Side-chain substitutions in a nanobody against a CRM domain-containing protein

The target is a CRM domain-containing protein from Verrucomicrobiota: MEPLTPSQKRALKSRAQRMEATLKLGRQGASEAFCCQLKEALSQHQLVKVRFVEFKDERKSMARHLADSVGCHLVTVVGHVAVFFQPAPLSDAQASGEESSELMA

The starting nanobody, numbered sequentially like the target, is: EVQLVESGGGLVQPGGSLRLSCAASGGPPDQLRMGWFRQAPGKEREFVAAINVITGKTAYADSVKGRFTISADNSKNTAYLQMNSLKPEDTAVYYCAKGASNRFTDWGQGTLVTVSS

Computed backbone of the complex, before any changes:
């Protein structure tokens, strides 16, 4: 997975400021179930904001762990939130307006 | 609410060039895909091109590869379609579209491109 360029990071951070959190990480932390939720959210939205309920002193390390476990980009960690990015696969270069769910399943 | 405004359509001779623009406003920030579709009279709407505005990765219909180029300017929230070597069969109403993943959910009103001698 190629690193994000500074320009790409700036664009993603700007967009993330207009987002509400998609997922909430509770006291149970970065469970396997949560990582699966994050993977699914990234497949649908590509850009996902996670709010931490806990882990004040550990948010940056937890966010890095999540990104590594899922295999996605960690865009930023600010306050109570972390932002993750994973672009949709391009093997389905057909960006159909017919909403072919087969191409994204 | 997403608003998509196309511009740049017109009449052009075969072999000519045209550049379409699609200015987007509003909408969910995770709508990272923009694209172009076209519809000729009596035909179904067909895919032309798409871009992920963050990664710059693109996709094209076979009928336009090598002739059309899609690009995006995130600072202007705008996508462009550079159409070169235009043919009469490229004549259609061109629609801009925007979406989050592999689906386009929001559409513009369209701009007419006519390629005629």
């Amino acid at each position: 997975m190629e690193p994000l360029t500074p320009s790409q990071k700036r664009a993603l951070k700007s967009r993330a400021q207009r987002m509400e959190a998609t997922l909430k990480l509770g006291r149970q932390g970065a469970s396997e179930a949560f990582c699966c939720q994050l993977k699914e959210a990234l497949s649908q939205h590509q850009l996902v904001k996670v709010r931490f309920v806990e882990f004040k002193d550990e948010r940056k390390s937890m966010a890095r762990h999540l990104a590594d476990s899922v295999g996605c980009h960690l865009v930023t960690v600010v306050g109570h939130v972390a932002v993750f990015f994973q672009p949709a696969p391009l093997s389905d270069a057909q960006a159909s307006g017919e909403e072919s769910s087969e191409l994204m399943a | 609410e997403v608003q998509l405004v196309e511009s740049g359509g017109g009449l052009v001779q075969p072999g000519g060039s045209l550049r379409l623009s699609c200015a987007a406003s509003g909408g969910p920030p995770d709508q990272l895909r923009m694209g172009w579709f076209r519809q000729a009279p009596g035909k179904e709407r067909e895919f032309v091109a798409a871009i992920n505005v963050i990664t710059g990765k693109t996709a094209y219909a076979d009928s336009v590869k090598g002739r059309f180029t899609i690009s995006a300017d995130n600072s202007k929230n705008t996508a462009y379609l550079q159409m070169n070597s235009l043919k009469p069969e490229d004549t259609a109403v061109y629609y801009c579209a925007k979406g989050a993943s592999n689906r386009f959910t929001d559409w513009g009103q369209g701009t007419l491109v006519t390629v005629s001698s």

All structures and effects described here come from computational prediction rather than measurement.

The first variant, p.Leu32Phe in CDR1, leaves predicted affinity about the same. Leu32 rests against target Arg15, Gln46 and Phe85, and the aromatic ring also reaches target Leu12 and Leu47. The site appears to have room for a larger hydrophobe without rewarding it. The starting design remains the parent sequence.

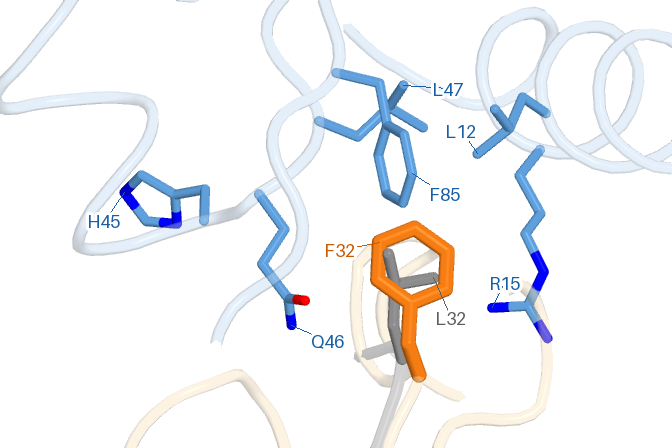
p.Leu32Phe near target Leu12, Arg15, Gln46, Leu47 and Phe85, with the old side chain gray, the new one orange and target residues blue. Here and below, any dashes link polar atoms that lie close in one sampled model; some don't hold up in repeat predictions, and the text doesn't count them.

Combining p.Gln31Asp and p.Leu32Phe with p.Thr55Val in CDR2 is computed to be neutral. Asp31, like the glutamine, only grazes target Arg15, and Phe32 makes the same contacts as before. Val55 replaces a hydroxyl with a methyl and still lies against target Phe85 and Pro87. None is retained.

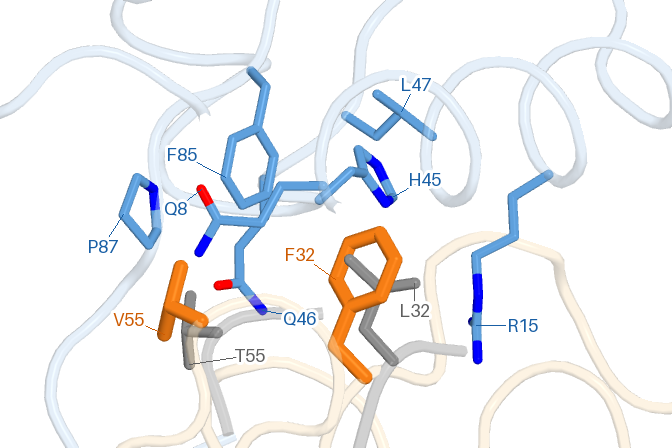
p.Leu32Phe and p.Thr55Val near target Arg15, Gln46, Phe85 and Pro87.

Together, p.Asp30Gly, p.Leu32Ile and p.Lys57Ile are expected to reduce affinity. Glycine cannot supply the hydrogen bond from Asp30 to target His45, isoleucine reshapes the packing at position 32, and Lys57 had little contact to lose. The variant cannot be placed reliably on the target, so the cause is uncertain, and it is set aside.

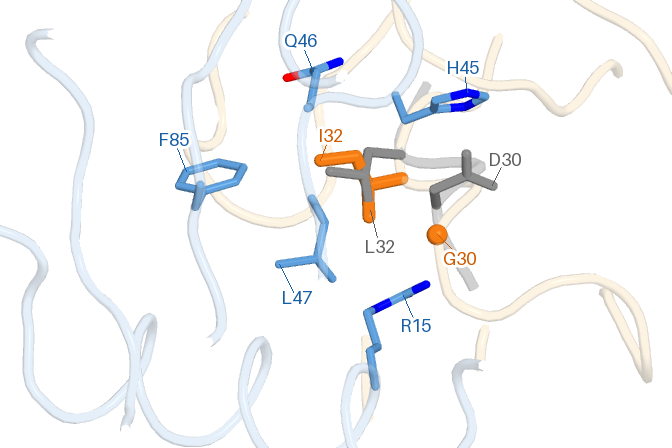
p.Leu32Ile and p.Asp30Gly near target Arg15, His45, Gln46 and Phe85.

With p.Thr105Ser in CDR3, no appreciable change is predicted. Neither side chain makes lasting contact with the target, which probably explains the indifference. Thr105 stays.

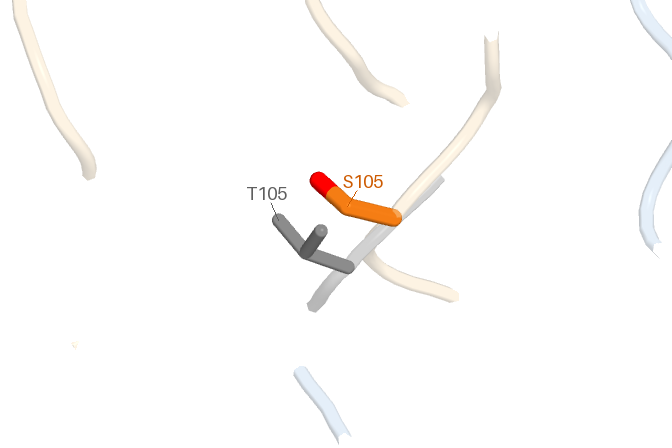
p.Thr105Ser, with no target residue close enough to draw.

The set p.Leu32Asn, p.Arg33Phe and p.Ala100Gly brings a large predicted loss. In the parent sequence, Leu32 meets target Phe85, Arg33 brushes target Gln46, and the Ala100 backbone hydrogen-bonds to that glutamine. A polar amide at a hydrophobic contact and a more flexible CDR3 are plausible liabilities, but no dependable binding geometry emerges to confirm either. The set is dropped.

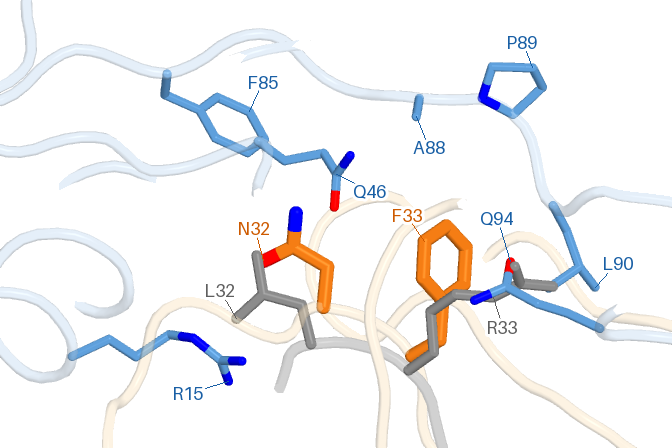
p.Arg33Phe and p.Leu32Asn near target Arg15, Gln46, Phe85 and Leu90.

The CDR3 substitution p.Ala100Ser is expected to enhance affinity. The backbone hydrogen bond to target Gln46 gives way to light contact with Gln44 and Gln46, while neighboring binder Ser101 settles against Gln44. A small hydroxyl may suit this polar surface, although the contacts do not clearly explain the gain. This variant becomes the parent sequence.

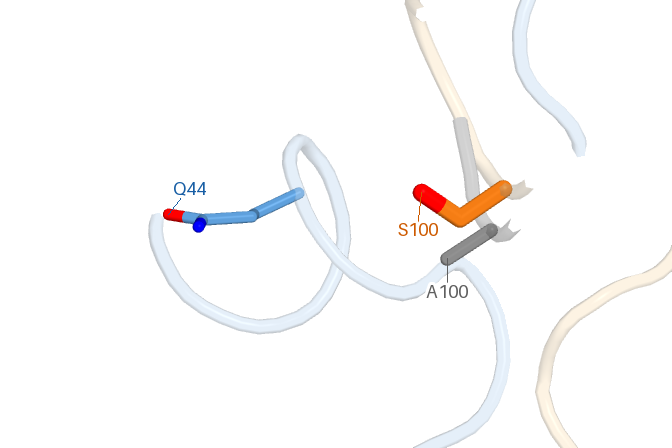
p.Ala100Ser beside target Gln44.

Pairing p.Arg33Thr in CDR1 with p.Ser101Ala in CDR3 is computed to be favorable. Arg33 in this parent sequence hydrogen-bonds to the backbone of target Ala88 and Pro89, whereas threonine only skims Gln46, Leu90 and Ala93. Ala101 gives up a bond to the target Ser43 backbone but lies against Gln44 and Gln46. Framework Asn74 gains a hydrogen bond to target Arg15. Removing the long arginine may let the surfaces fit differently, though neither substitution can be credited alone. Both are carried forward.

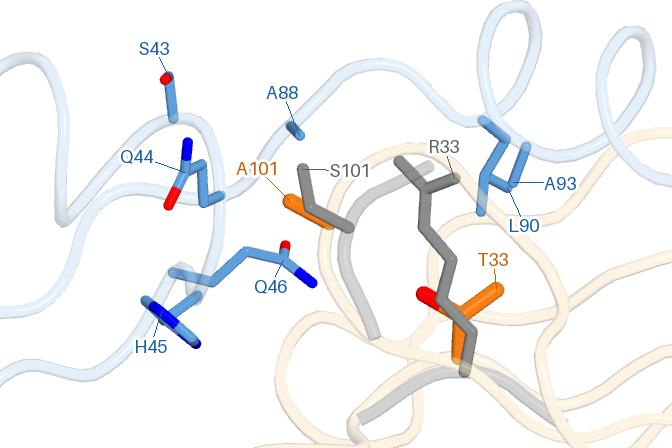
p.Ser101Ala and p.Arg33Thr near target Ser43, Gln44, Gln46, Ala88 and Leu90.

Introducing p.Pro29Thr, p.Thr58Tyr and p.Arg103Lys is expected to hurt considerably. Pro29 sits against Arg15, Arg18 and Met19 at the end of a target helix. Threonine keeps the backbone hydrogen bond to Arg15 but packs only against Arg18, and binder Gln31 loses its own backbone bond to Arg15. Positions 58 and 103 are marginal before and after, which points tentatively to the rigid proline ring as a support for CDR1. The parent sequence is unchanged.

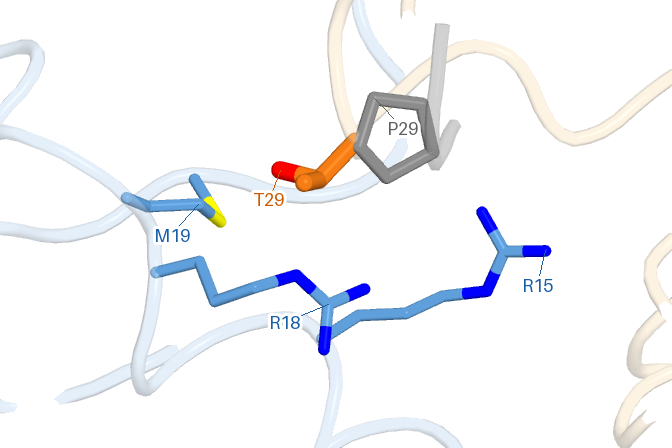
p.Pro29Thr near target Arg15, Arg18 and Met19.

A predicted loss follows p.Asp30Ser. Serine still touches target His45 but no longer hydrogen-bonds to it. The longer carboxylate side chain is probably the better partner for the imidazole, consistent with the earlier loss in the variant containing Gly30. Asp30 is kept.

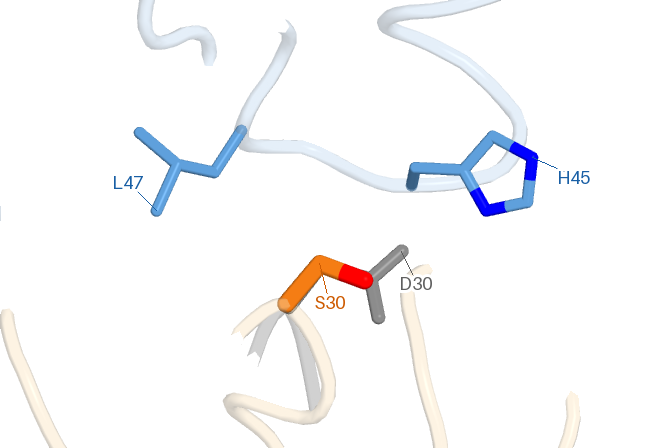
p.Asp30Ser near target His45 and Leu47.

The combination of p.Asn52Asp and p.Thr55Val in CDR2 with the reversion p.Ala101Ser yields a predicted gain. Asp52 preserves the asparagine's hydrogen bond to target Gln46 and adds one to the Ala88 backbone, as suits a carboxylate, which is a strong acceptor. Val55 stays against target Phe85 and Pro87. Binder Ser101 bonds to the target Ser43 backbone and, through its own backbone, to Gln46.

The nanobody also shifts, so that Thr33 bonds to target Gln46 and Ser100 to the target His45 backbone. This network may outweigh the approach of binder Lys98 to the similarly charged target Arg15. Since Ser101 has been both removed and restored in favorable variants, its own contribution is unresolved. All three substitutions enter the parent sequence.

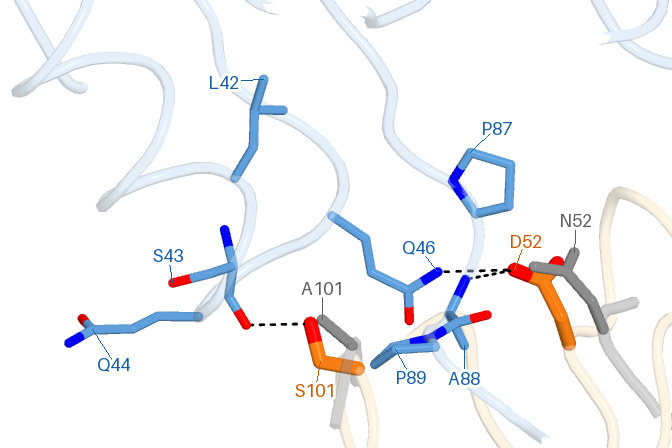
p.Ala101Ser and p.Asn52Asp near target Ser43, Gln44, Gln46 and Ala88.

Made alone, p.Gln31Asp is computed to be unfavorable. The backbone hydrogen bond from position 31 to target Arg15 disappears, no salt bridge replaces it, and new packing by binder Asp30 does not compensate. Aspartate was tolerated in an earlier combination, when that bond was absent, so it may disturb a loop arrangement that has since become useful. Gln31 remains.

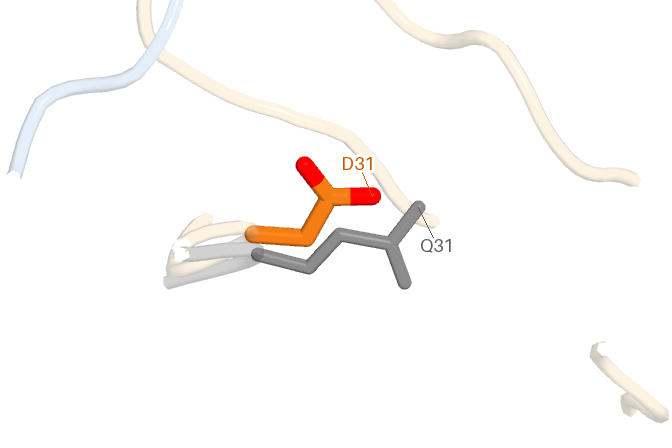
p.Gln31Asp, with no target residue within drawing range.

Shortening two side chains through p.Thr33Ala and p.Asp52Ser is expected to reduce affinity sharply. Both positions lose their hydrogen bonds to target Gln46, and position 52 also releases Ala88. The nanobody moves, detaching Ile54 from target Gln8 and Phe85 and breaking the Gln31 bond to target Arg15. The polar pair thus seems to hold neighboring contacts in register, and it is retained.

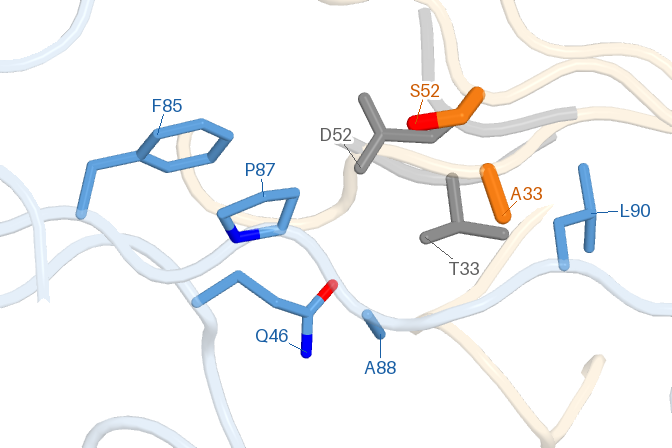
p.Asp52Ser and p.Thr33Ala near target Gln46, Phe85, Ala88 and Leu90.

For p.Val55Leu with p.Asn102Tyr, the prediction is a loss. Leu55 meets the same target residues as valine. Tyr102 in CDR3 leaves the asparagine's place on target Pro89 for Ala88, Asp92, Ala93 and Ser96. The nanobody shifts, and binder Leu32 and Thr33 lose hold of target Gln46. New peripheral contacts apparently fail to repay the central ones, and neither substitution is adopted.

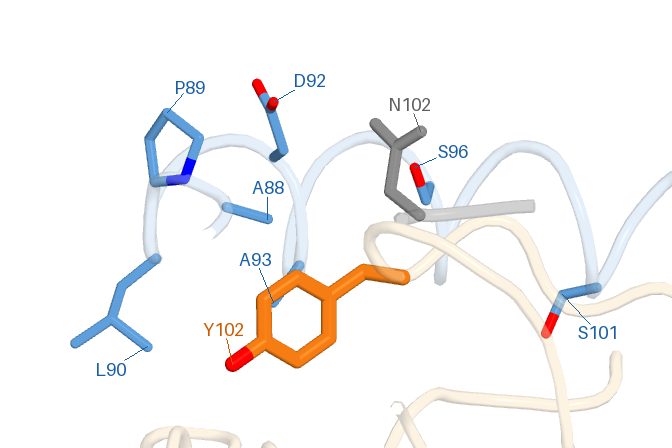
p.Asn102Tyr near target Ala88, Pro89, Asp92, Ala93 and Ser96.

The variant carrying p.Val53Tyr, p.Ser101His and p.Arg103Asn is computed to be strongly unfavorable. Positions 53 and 103 hardly engage the target in either form. His101 trades the bond to the target Ser43 backbone for one to Leu42 and spreads over Gln86 and Pro89. Meanwhile binder Ser100 loses target His45, and Asn102 loses target Pro89. The larger ring may displace its neighbors, and the parent sequence stands.

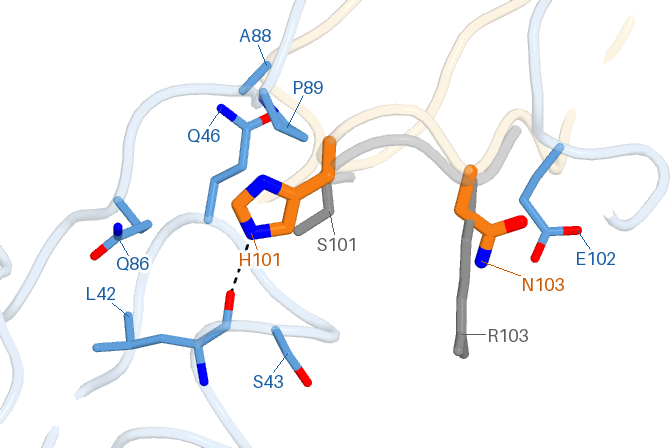
p.Ser101His and p.Arg103Asn near target Leu42, Ser43, Gln46, Pro89 and Glu102.

A large predicted loss accompanies p.Thr33Asp, p.Ser100Asn and p.Arg103Ser. Asp33 fails to keep the threonine's hydrogen bond to target Gln46. Asn100 gains a bond to that glutamine but loses the serine's bond to the target Gln44 backbone, and Ser103 makes no stable contact. As the nanobody shifts, Asp52 loses its bonds to target Gln46 and Ala88. Repulsion between binder Asp33 and Asp52 is one possible cause. The variant is not pursued.

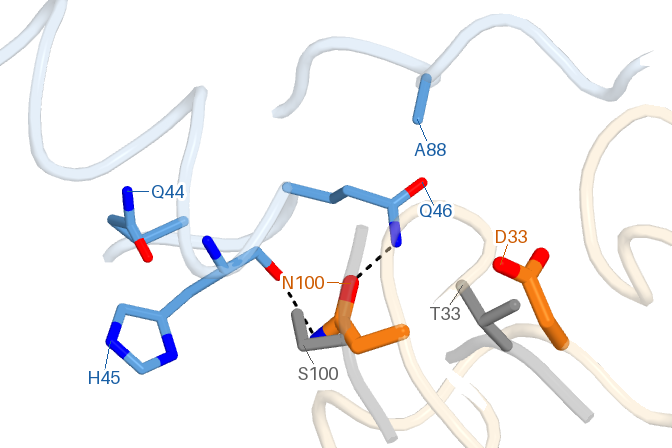
p.Ser100Asn and p.Thr33Asp near target Gln44, His45, Gln46 and Ala88.

Applying p.Leu32Ile, p.Thr58Ser and p.Ser101Gln is expected to hurt. Ile32 keeps the leucine's partners, and Ser58 remains peripheral. Gln101, like histidine, bonds to the backbone of target Leu42 instead of Ser43 and packs more widely. Bulk at position 101 may again be the difficulty, but Ile32 also appeared in an earlier unfavorable variant, so the cause stays open. None is kept.

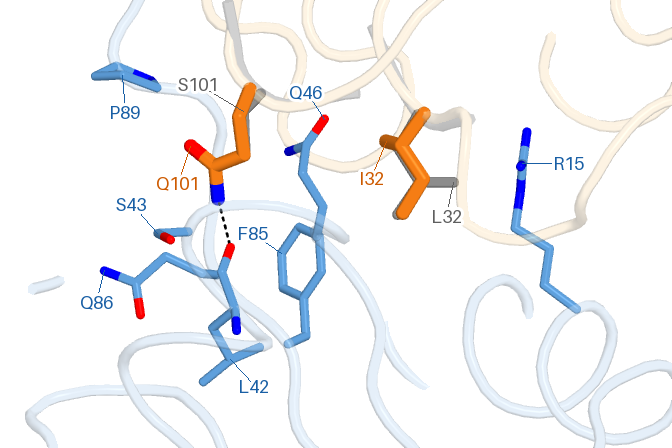
p.Ser101Gln and p.Leu32Ile near target Arg15, Leu42, Ser43, Gln46 and Phe85.

The best design is therefore the last parent sequence, carrying p.Arg33Thr, p.Asn52Asp, p.Thr55Val and p.Ala100Ser, with a confidently modelled interface and a large predicted gain over the start: EVQLVESGGGLVQPGGSLRLSCAASGGPPDQLTMGWFRQAPGKEREFVAAIDVIVGKTAYADSVKGRFTISADNSKNTAYLQMNSLKPEDTAVYYCAKGSSNRFTDWGQGTLVTVSS

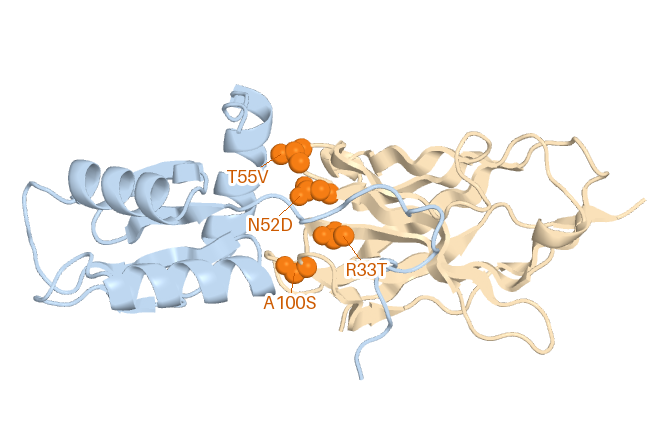
The final complex, with the target pale blue, the binder pale orange and side chains that differ from the start as orange spheres.

Against this target, the predictions favor compact polar side chains around its Ser43 to Gln46 segment. Binder Thr33 and Asp52 hydrogen-bond to target Gln46, Asp30 pairs with target His45, and serines at binder positions 100 and 101 engage the target backbone, although alanine is also accommodated at 101. Target Phe85 is best met by hydrophobic residues, here Leu32, Ile54 and Val55, with phenylalanine tolerated at 32. Pro29 and Gln31 hold CDR1 against target Arg15.

The predictions disfavor shortening Asp30 or the Thr33 and Asp52 pair, and placing aspartate at 31 once its backbone engages target Arg15. Bulky residues at binder positions 101 and 102, aspartate at 33 and replacement of Pro29 also merit caution, though each is seen only in combinations. Additional contact is not expected to help when it comes at the expense of the hydrogen bonds around target Gln46.